Substitutions in a minibinder against a cysteine protease

A tryptophan on one strand of the target, a cysteine protease, lay against the second helix of a 73-residue minibinder in the starting complex. Elsewhere on the site, a long binder strand ran between two target strands and formed backbone hydrogen bonds with both.

Target sequence: MVLMLRPRSGPGQWVSSETYRLTPAVPVEEFTDGFGNLCQRLVAPVGRFDVSTSADVLVSPSAPPPASAPFVEVPDLPDEALGYLLPSRYCESDRMGDLAQTIVAGAEPGMGQVSAITEWVRERVRYVPGSSGYPVSALEAVDRGEGVCRDLAQVSIALCRALCIPARLVVGYLHELTPMDVHAWLEAYVGGRWHAFDPSTRSSAPRVTIANGRDATDVALYNQFGPPLLPCAMGVGVEKLDDSP

Starting binder sequence: SLLRRLLPGIPFLRVEQRIFGRPFDEDDDPDAIEYPSPKDPAGLRAFLAAQSERVGLTDAEFDALFDELMRAR

In silico complex, binder last:
Amino acid sequence: MVLMLRPRSGPGQWVSSETYRLTPAVPVEEFTDGFGNLCQRLVAPVGRFDVSTSADVLVSPSAPPPASAPFVEVPDLPDEALGYLLPSRYCESDRMGDLAQTIVAGAEPGMGQVSAITEWVRERVRYVPGSSGYPVSALEAVDRGEGVCRDLAQVSIALCRALCIPARLVVGYLHELTPMDVHAWLEAYVGGRWHAFDPSTRSSAPRVTIANGRDATDVALYNQFGPPLLPCAMGVGVEKLDDSP
Amino acid sequence: SLLRRLLPGIPFLRVEQRIFGRPFDEDDDPDAIEYPSPKDPAGLRAFLAAQSERVGLTDAEFDALFDELMRAR
């Protein structure tokens, strides 16, 4: 199986300490995938198996997005952004161009368009936490008119890509999310950098990133190959620490 | 703290995840493996330098505080 449970240190966050516990203990091979996600490869033992992690993370404060981050023309995009222009399994951006153009009519190119998309998705796809155990595509989510945070993010991503705005799915945690659960949002490349957008909440609380990719295909926190395990429980917690190392 | 002098007001969060198996009591399994965080002074330096809340420090002051932070760890 492959797990994505460890946060990565980088410009937006820094992991100061962490633990990773397997009960019973098994050998783990670590690697970094093509999206920069930290992956743990292992063979699950027969019978009871528990994975528990803890990470203490310094996070960049949420800055208000700049009022006028411009659209970035394709020749000016960094190489690593180009793959986030393409349609993907759950983000059918190649079929959403007319809808995207309708949504952003009259919006300023760049930040204004992403904001218009985010607001449209918030109104048109009702956020229903806990309603789905597996991903649906962006077109399916629009047709259903409801979904989980991942579904709203993927609709937003598909619409951004239809306008040649690089966009990627981010999975992690939002402090003060109630009830606490794994959270999903997007980043879009405008004004020469990645900016976060969240169609499912207006919270400005700090966020920890675990994984990112094109869509839900790339950011599954757990992938099992072979005989299935019976998951009995999953729990997550995020707490704000006092100012100590 | 040295970190507060470098980046006042930076959020510090604990993230906990538990998957597969049943909810445990608070007792740890003695066979569990712990993975300590990798040390990366260059990466930490880049993170601290990139934060928009770096205030009032010259490059020399930042370097001195960062070196002190790394010695204390």

All structures and binding outcomes described here were predicted by computer rather than measured. Each design was made from, and compared with, the best sequence up to that point, called the parent sequence. Residues belong to the binder unless identified as the target's.

1. I19V shortened a strand residue that lay against target Leu5 and Met234 and paired with the backbone of target Val51. Predicted binding was essentially unchanged, and the parent sequence was kept. Valine made the same contacts, suggesting that the extra carbon of isoleucine contributed little.

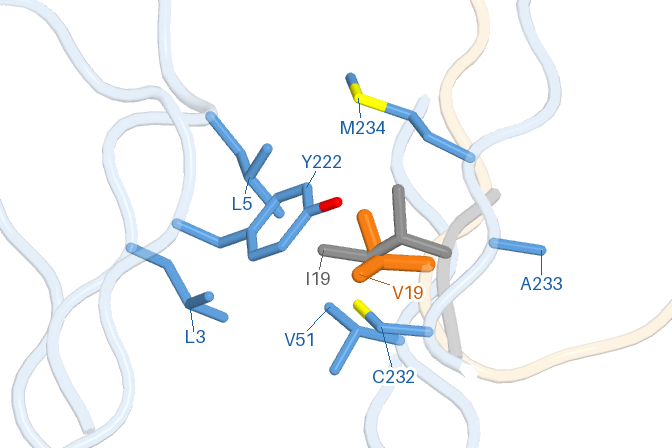
I19V is shown with the old side chain in gray, the new one in orange and target residues, including Leu5, Val51 and Met234, in blue. These views use one predicted model apiece and draw its polar contacts as dashes; the discussion ignores those that don't recur across predictions.

2. Q17N altered a strand glutamine that hydrogen-bonded to target Thr53, Tyr173 and the Leu5 backbone. The substitution was predicted to leave binding about the same and was not retained. Asparagine kept only backbone-mediated bonds to target Thr53. New packing of Val15 against target Ala55 and Val238 may have offset the shorter reach.

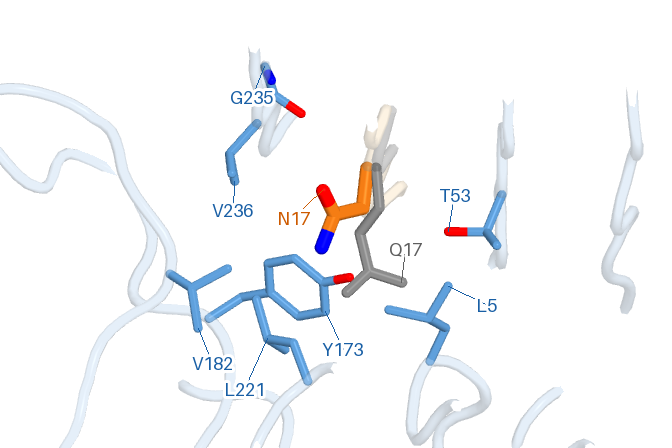
Q17N is shown with target Leu5, Thr53 and Tyr173.

3. F47M replaced a ring on the second helix that contacted target Pro11, Gln13, Trp14 and Leu58. It was predicted to weaken binding and was discarded. The complex could not be modelled reliably, but a flexible methionine plausibly covered this patch less well than a flat aromatic ring.

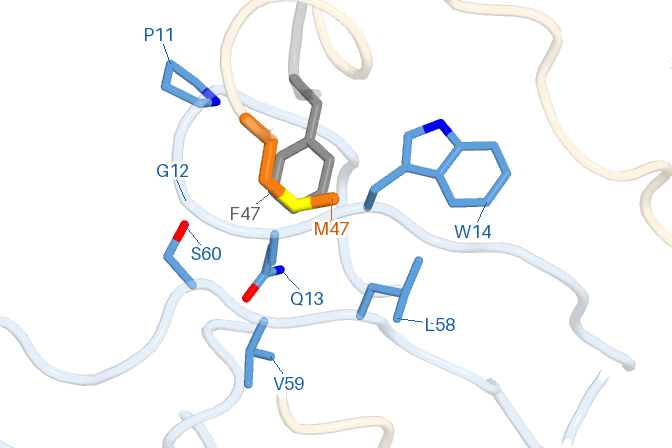
F47M is shown with target Pro11, Gln13, Trp14 and Leu58.

4. V15A+E16S changed adjacent strand residues: Val15 rested against target Tyr173 and Val208, while Glu16 touched target Ser54 and lay near the like-charged target Glu239. The pair was predicted to weaken binding greatly and was dropped. No dependable structure emerged. Lost hydrophobic bulk at position 15 may have outweighed any relief of repulsion, although neither substitution was tested alone.

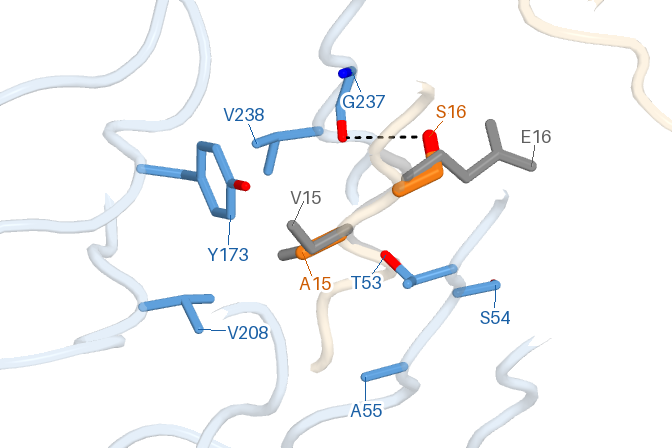
V15A+E16S is shown with target Ser54, Tyr173 and Val208.

5. E34Y replaced a loop glutamate that formed a salt bridge with target Arg21. It was predicted to strengthen binding, and this design became the parent sequence. Tyr34 only grazed target Tyr20, while Arg22 gained a salt bridge with target Asp50. The benefit may therefore have come from the loop settling differently.

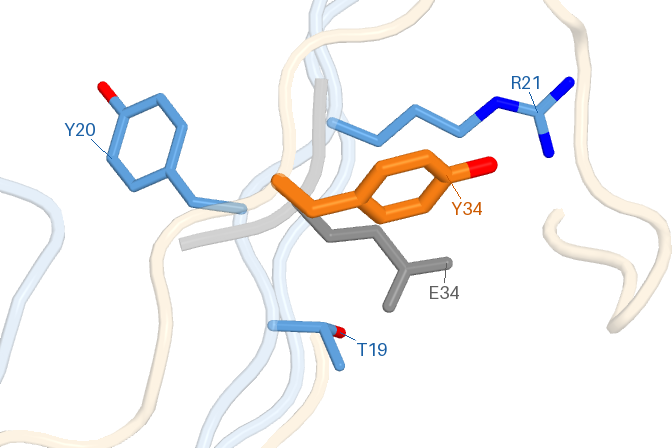
E34Y is shown with target Thr19, Tyr20 and Arg21.

6. L44Y enlarged a residue of the second helix that leaned on target Trp14. The design was predicted to weaken binding sharply and was set aside. Its placement on the target was uncertain, so crowding of the tryptophan by the larger, more polar side chain remained only a possible cause.

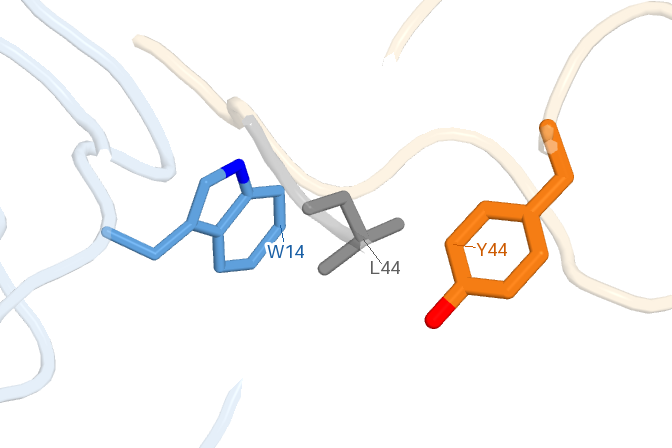
L44Y is shown beside target Trp14, with the variant superimposed on the earlier design's pose.

7. V15I+F47Q altered the valine facing target Tyr173 and Val208 and the phenylalanine covering target Gly12, Gln13, Trp14 and Leu58. It was predicted to weaken binding greatly and was not kept. New contacts could not be assigned. Loss of the ring was a likely contributor, given design 3, but isoleucine may also have fitted poorly.

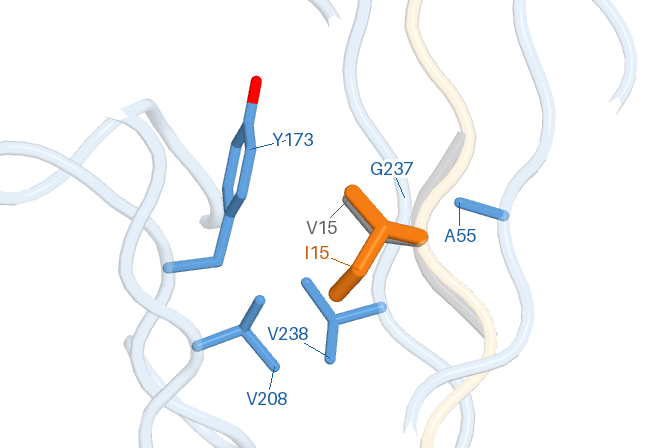
V15I is shown with target Ala55, Tyr173 and Val208.

8. F12V+Q51R replaced a strand phenylalanine, whose target neighbours included Val57, Leu58, Leu241 and Pro245, and a helix glutamine hydrogen-bonded to target Ser60. The combination was predicted to weaken binding, leaving the parent sequence in place. There was no reliable structure to inspect. Valine may have underfilled the phenylalanine's space, or arginine may have disturbed the hydrogen bond.

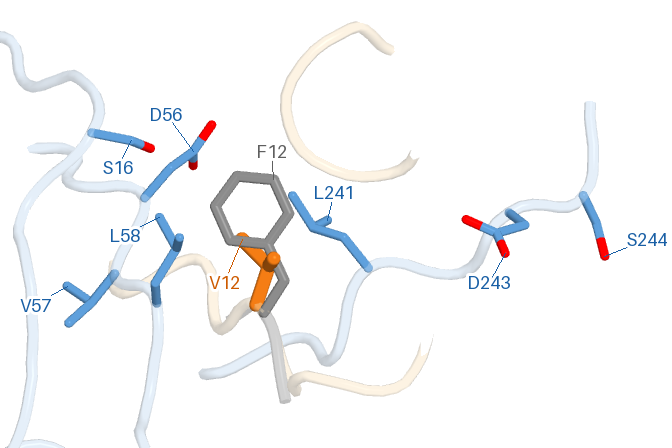
F12V is shown with target Asp56, Val57, Leu58 and Leu241.

9. I19V was made again, now alongside Tyr34, with Ile19 still touching target Leu5 and Met234. Predicted binding hardly moved, and isoleucine stayed. Valine preserved the local contacts, and Asp29 picked up one with target Thr23. Either β-branched side chain appeared adequate here.

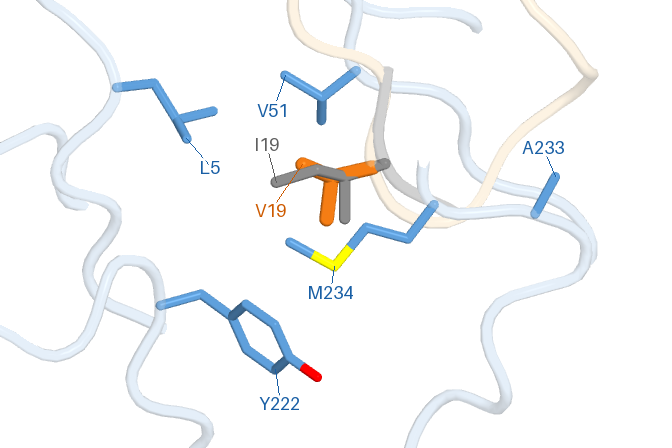
I19V is shown with target Leu5, Val51 and Met234.

10. G9D+R18Y changed a loop glycine in marginal contact with target Pro61 and a strand arginine lying over target Ser52 and Gly235. The pair was predicted to strengthen binding, and both substitutions were carried forward. Contacts at the two positions were unchanged, although Arg4 now touched target Ser244 and Glu16 no longer sat close to target Glu239. Reduced repulsion or tyrosine's preference for strands may have helped, but neither substitution could be credited alone.

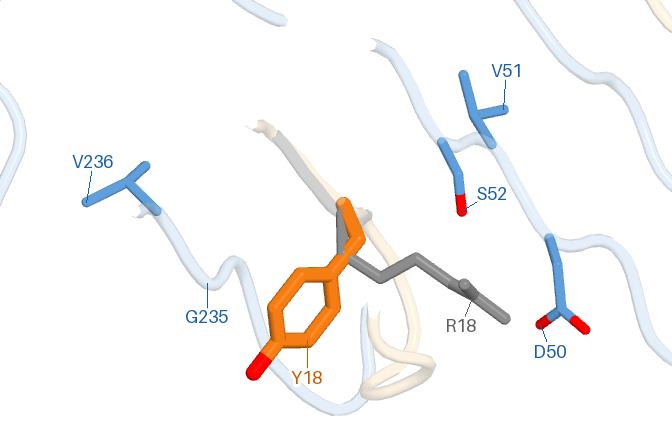
R18Y is shown with target Asp50, Ser52 and Gly235.

11. P11Y+F24H replaced a proline nestled against target Val59, Pro61 and Pro206 and a loop phenylalanine touching target Thr19, Ser52, Thr53 and Ser54. It was predicted to weaken binding severely and was discarded. Tyr11 kept the backbone bond to target Val59 but packed against target Pro206 and Lys240, while His24 moved to target Arg21. Losing either proline's rigidity or phenylalanine's hydrophobic surface could have been responsible.

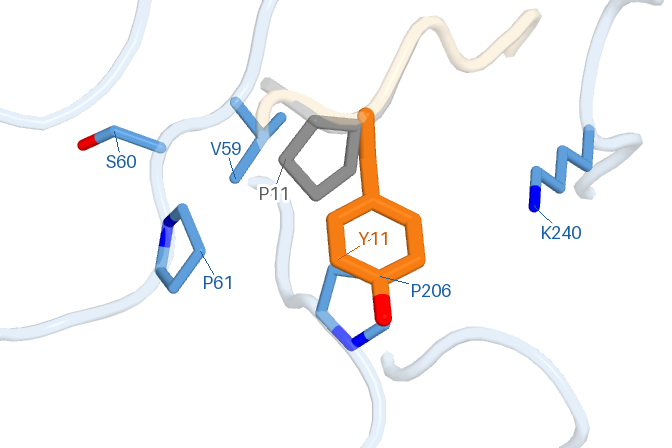
P11Y is shown with target Val59, Pro61, Pro206 and Lys240.

12. Y18L+L69Y altered the tyrosine over target Ser52 and Gly235 and a leucine of the third helix that touched target Trp14. The design was predicted to weaken binding and was not retained. Leu18 kept the same contacts, whereas Tyr69 scarcely reached the tryptophan. Poorer packing there was a plausible cause, though a cost at position 18 could not be excluded.

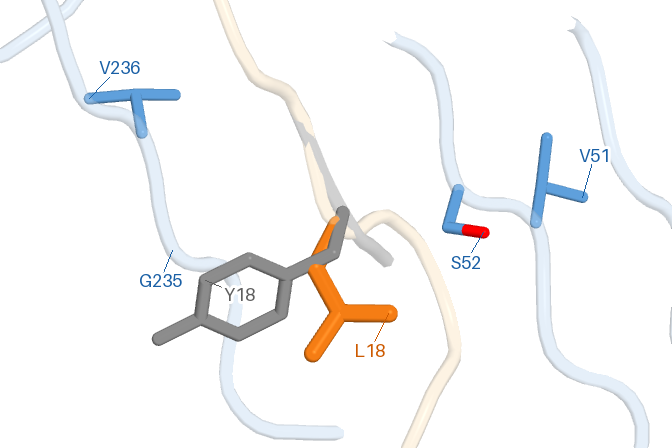
Y18L is shown with target Ser52, Gly235 and Val236.

13. P36R replaced a loop proline that had no persistent contact with the target. It was predicted to strengthen binding greatly and entered the parent sequence. Arg36 made no lasting contact either, but Lys39 now packed against target Trp14, the Asp40 backbone hydrogen-bonded to that tryptophan, and Leu69 reached target Leu58. A few contacts elsewhere were lost. The effect was probably indirect, with removal of proline's backbone constraint letting the loop fit around the tryptophan.

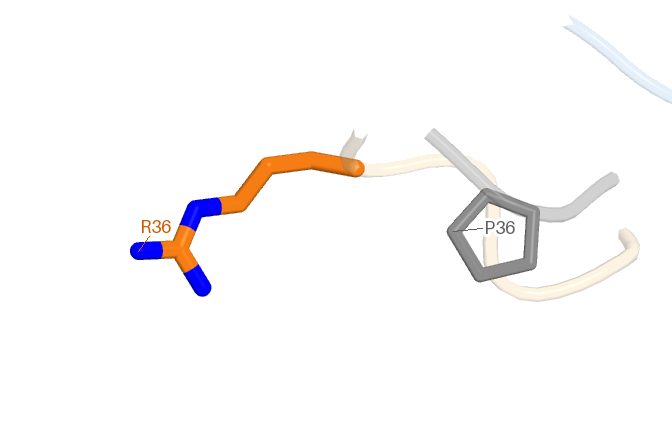
P36R is shown with the old binder superimposed on the new pose and no target residue near enough to draw.

14. L44Y+E53Y placed tyrosines at the leucine beside target Trp14 and at a helix glutamate with no stable target partner. The pair was predicted to weaken binding greatly and was dropped. Tyr44 touched target Trp14 and Leu58, but Lys39 lost its contact with the tryptophan, among other shifts. Together with design 6, this suggested that tyrosine at position 44 disturbed the surrounding fit even when it made contacts of its own.

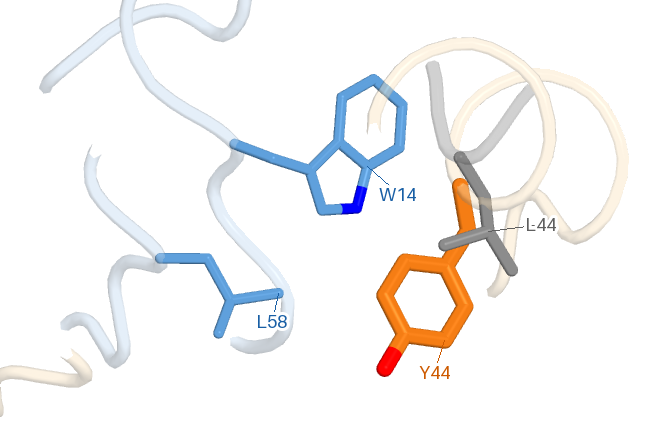
L44Y is shown with target Trp14 and Leu58, with the old binder superimposed on the new pose.

15. I10V trimmed a loop residue that contacted target Leu58 and Pro61. It was predicted to have little effect on binding, and the parent sequence stood. Valine kept only the contact with target Leu58, implying that this side chain's reach to the proline was dispensable.

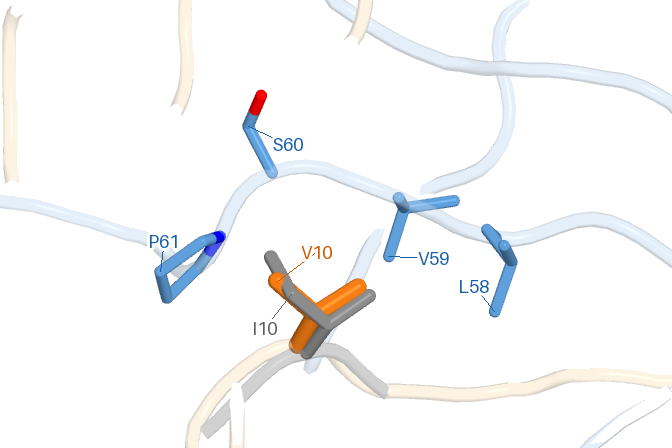
I10V is shown with target Leu58, Val59 and Pro61.

16. Y35F removed the hydroxyl from a loop tyrosine resting on target Glu18. Predicted binding stayed level, and the substitution was not adopted. Phe35 touched target Arg6, Glu18 and Tyr20 and paired with the backbone of the last, while Arg36 hydrogen-bonded to target Thr19. The hydroxyl seemed unnecessary, and it was unclear why the added contacts brought no benefit.

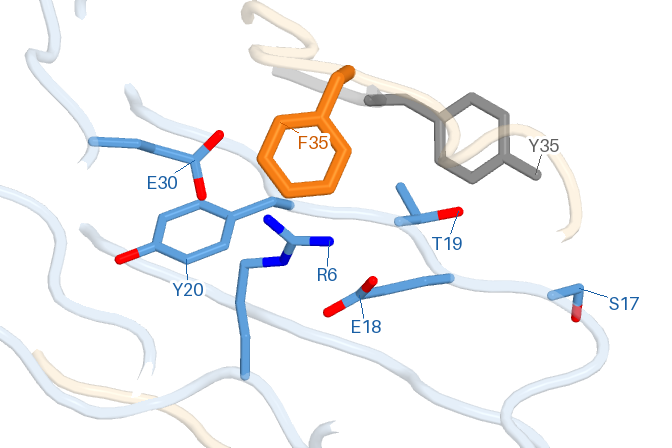
Y35F is shown with target Arg6, Glu18, Thr19 and Tyr20.

17. R22I replaced a loop arginine that by then lay against target Arg48 and Leu230. The change was predicted to be roughly neutral for binding, and arginine remained. Ile22 merely brushed target Arg48 and Asp50, so this position appeared to contribute little in this parent sequence.

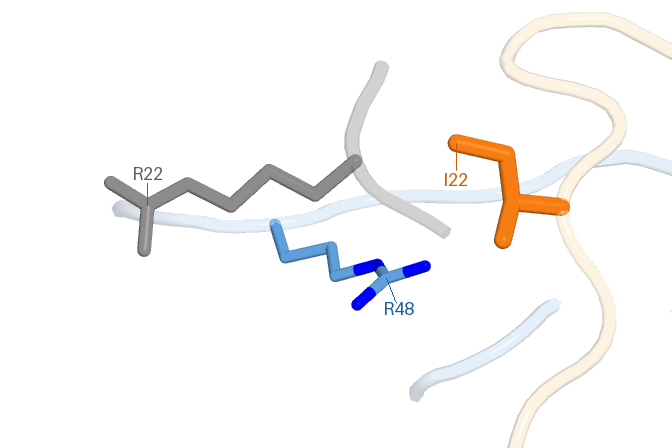
R22I is shown beside target Arg48, with the old binder superimposed on the new pose.

18. E16D+F47L shortened the glutamate next to target Ser54 and replaced the ring spanning target Gly12, Gln13, Trp14, Leu58 and Val59. The design was predicted to weaken binding greatly and was discarded. Asp16 hydrogen-bonded to target Ser54 but sat near the negative charge of target Glu239, while Leu47 retained only target Gln13 and Leu58. Lost aromatic packing would agree with designs 3 and 7, and repulsion may have added to the cost.

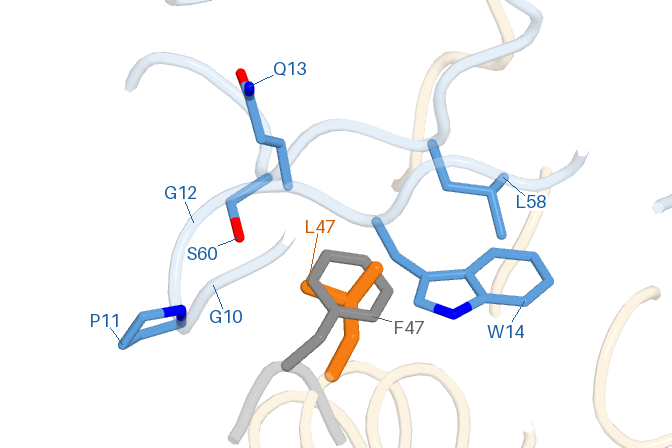
F47L is shown with target Gln13, Trp14 and Leu58.

Design 13 was the best overall. It carried G9D+R18Y+E34Y+P36R, had a confidently modelled interface and was predicted to bind far more strongly than the starting binder.

Final binder sequence: SLLRRLLPDIPFLRVEQYIFGRPFDEDDDPDAIYYRSPKDPAGLRAFLAAQSERVGLTDAEFDALFDELMRAR

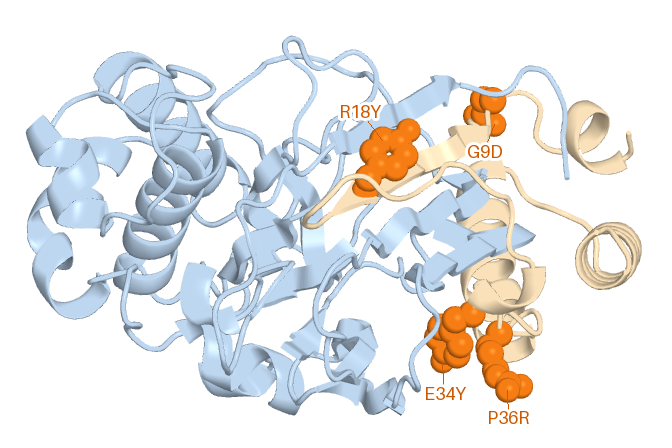
The whole final complex is shown with the target in pale blue, the binder in pale orange and the side chains that differ from the start as orange spheres.

The predictions favored a binder whose residues 11 to 19 paired through the backbone with target strands on both sides. The best design had proline at 11, a large aromatic at 12 against target Leu58 and Leu241, and valine at 15 against target Tyr173 and Val208. Designs that replaced these fared worse, though each carried a second substitution. Tyrosine at 18 was favored jointly with aspartate at 9. Slightly shorter side chains were tolerated at 10, 17 and 19, as were isoleucine at 22 and phenylalanine at 35.

In the long loop, the predictions favored arginine over proline at 36 and tyrosine over glutamate at 34, where the ring ultimately lay against target Tyr20, Val28 and Glu30. Around target Trp14 and Leu58, they favored phenylalanine at 47, leucine at 44 and, less certainly, leucine at 69. The changes they most consistently disfavored both lay beside that tryptophan: enlarging Leu44 to tyrosine and removing the aromatic ring of Phe47.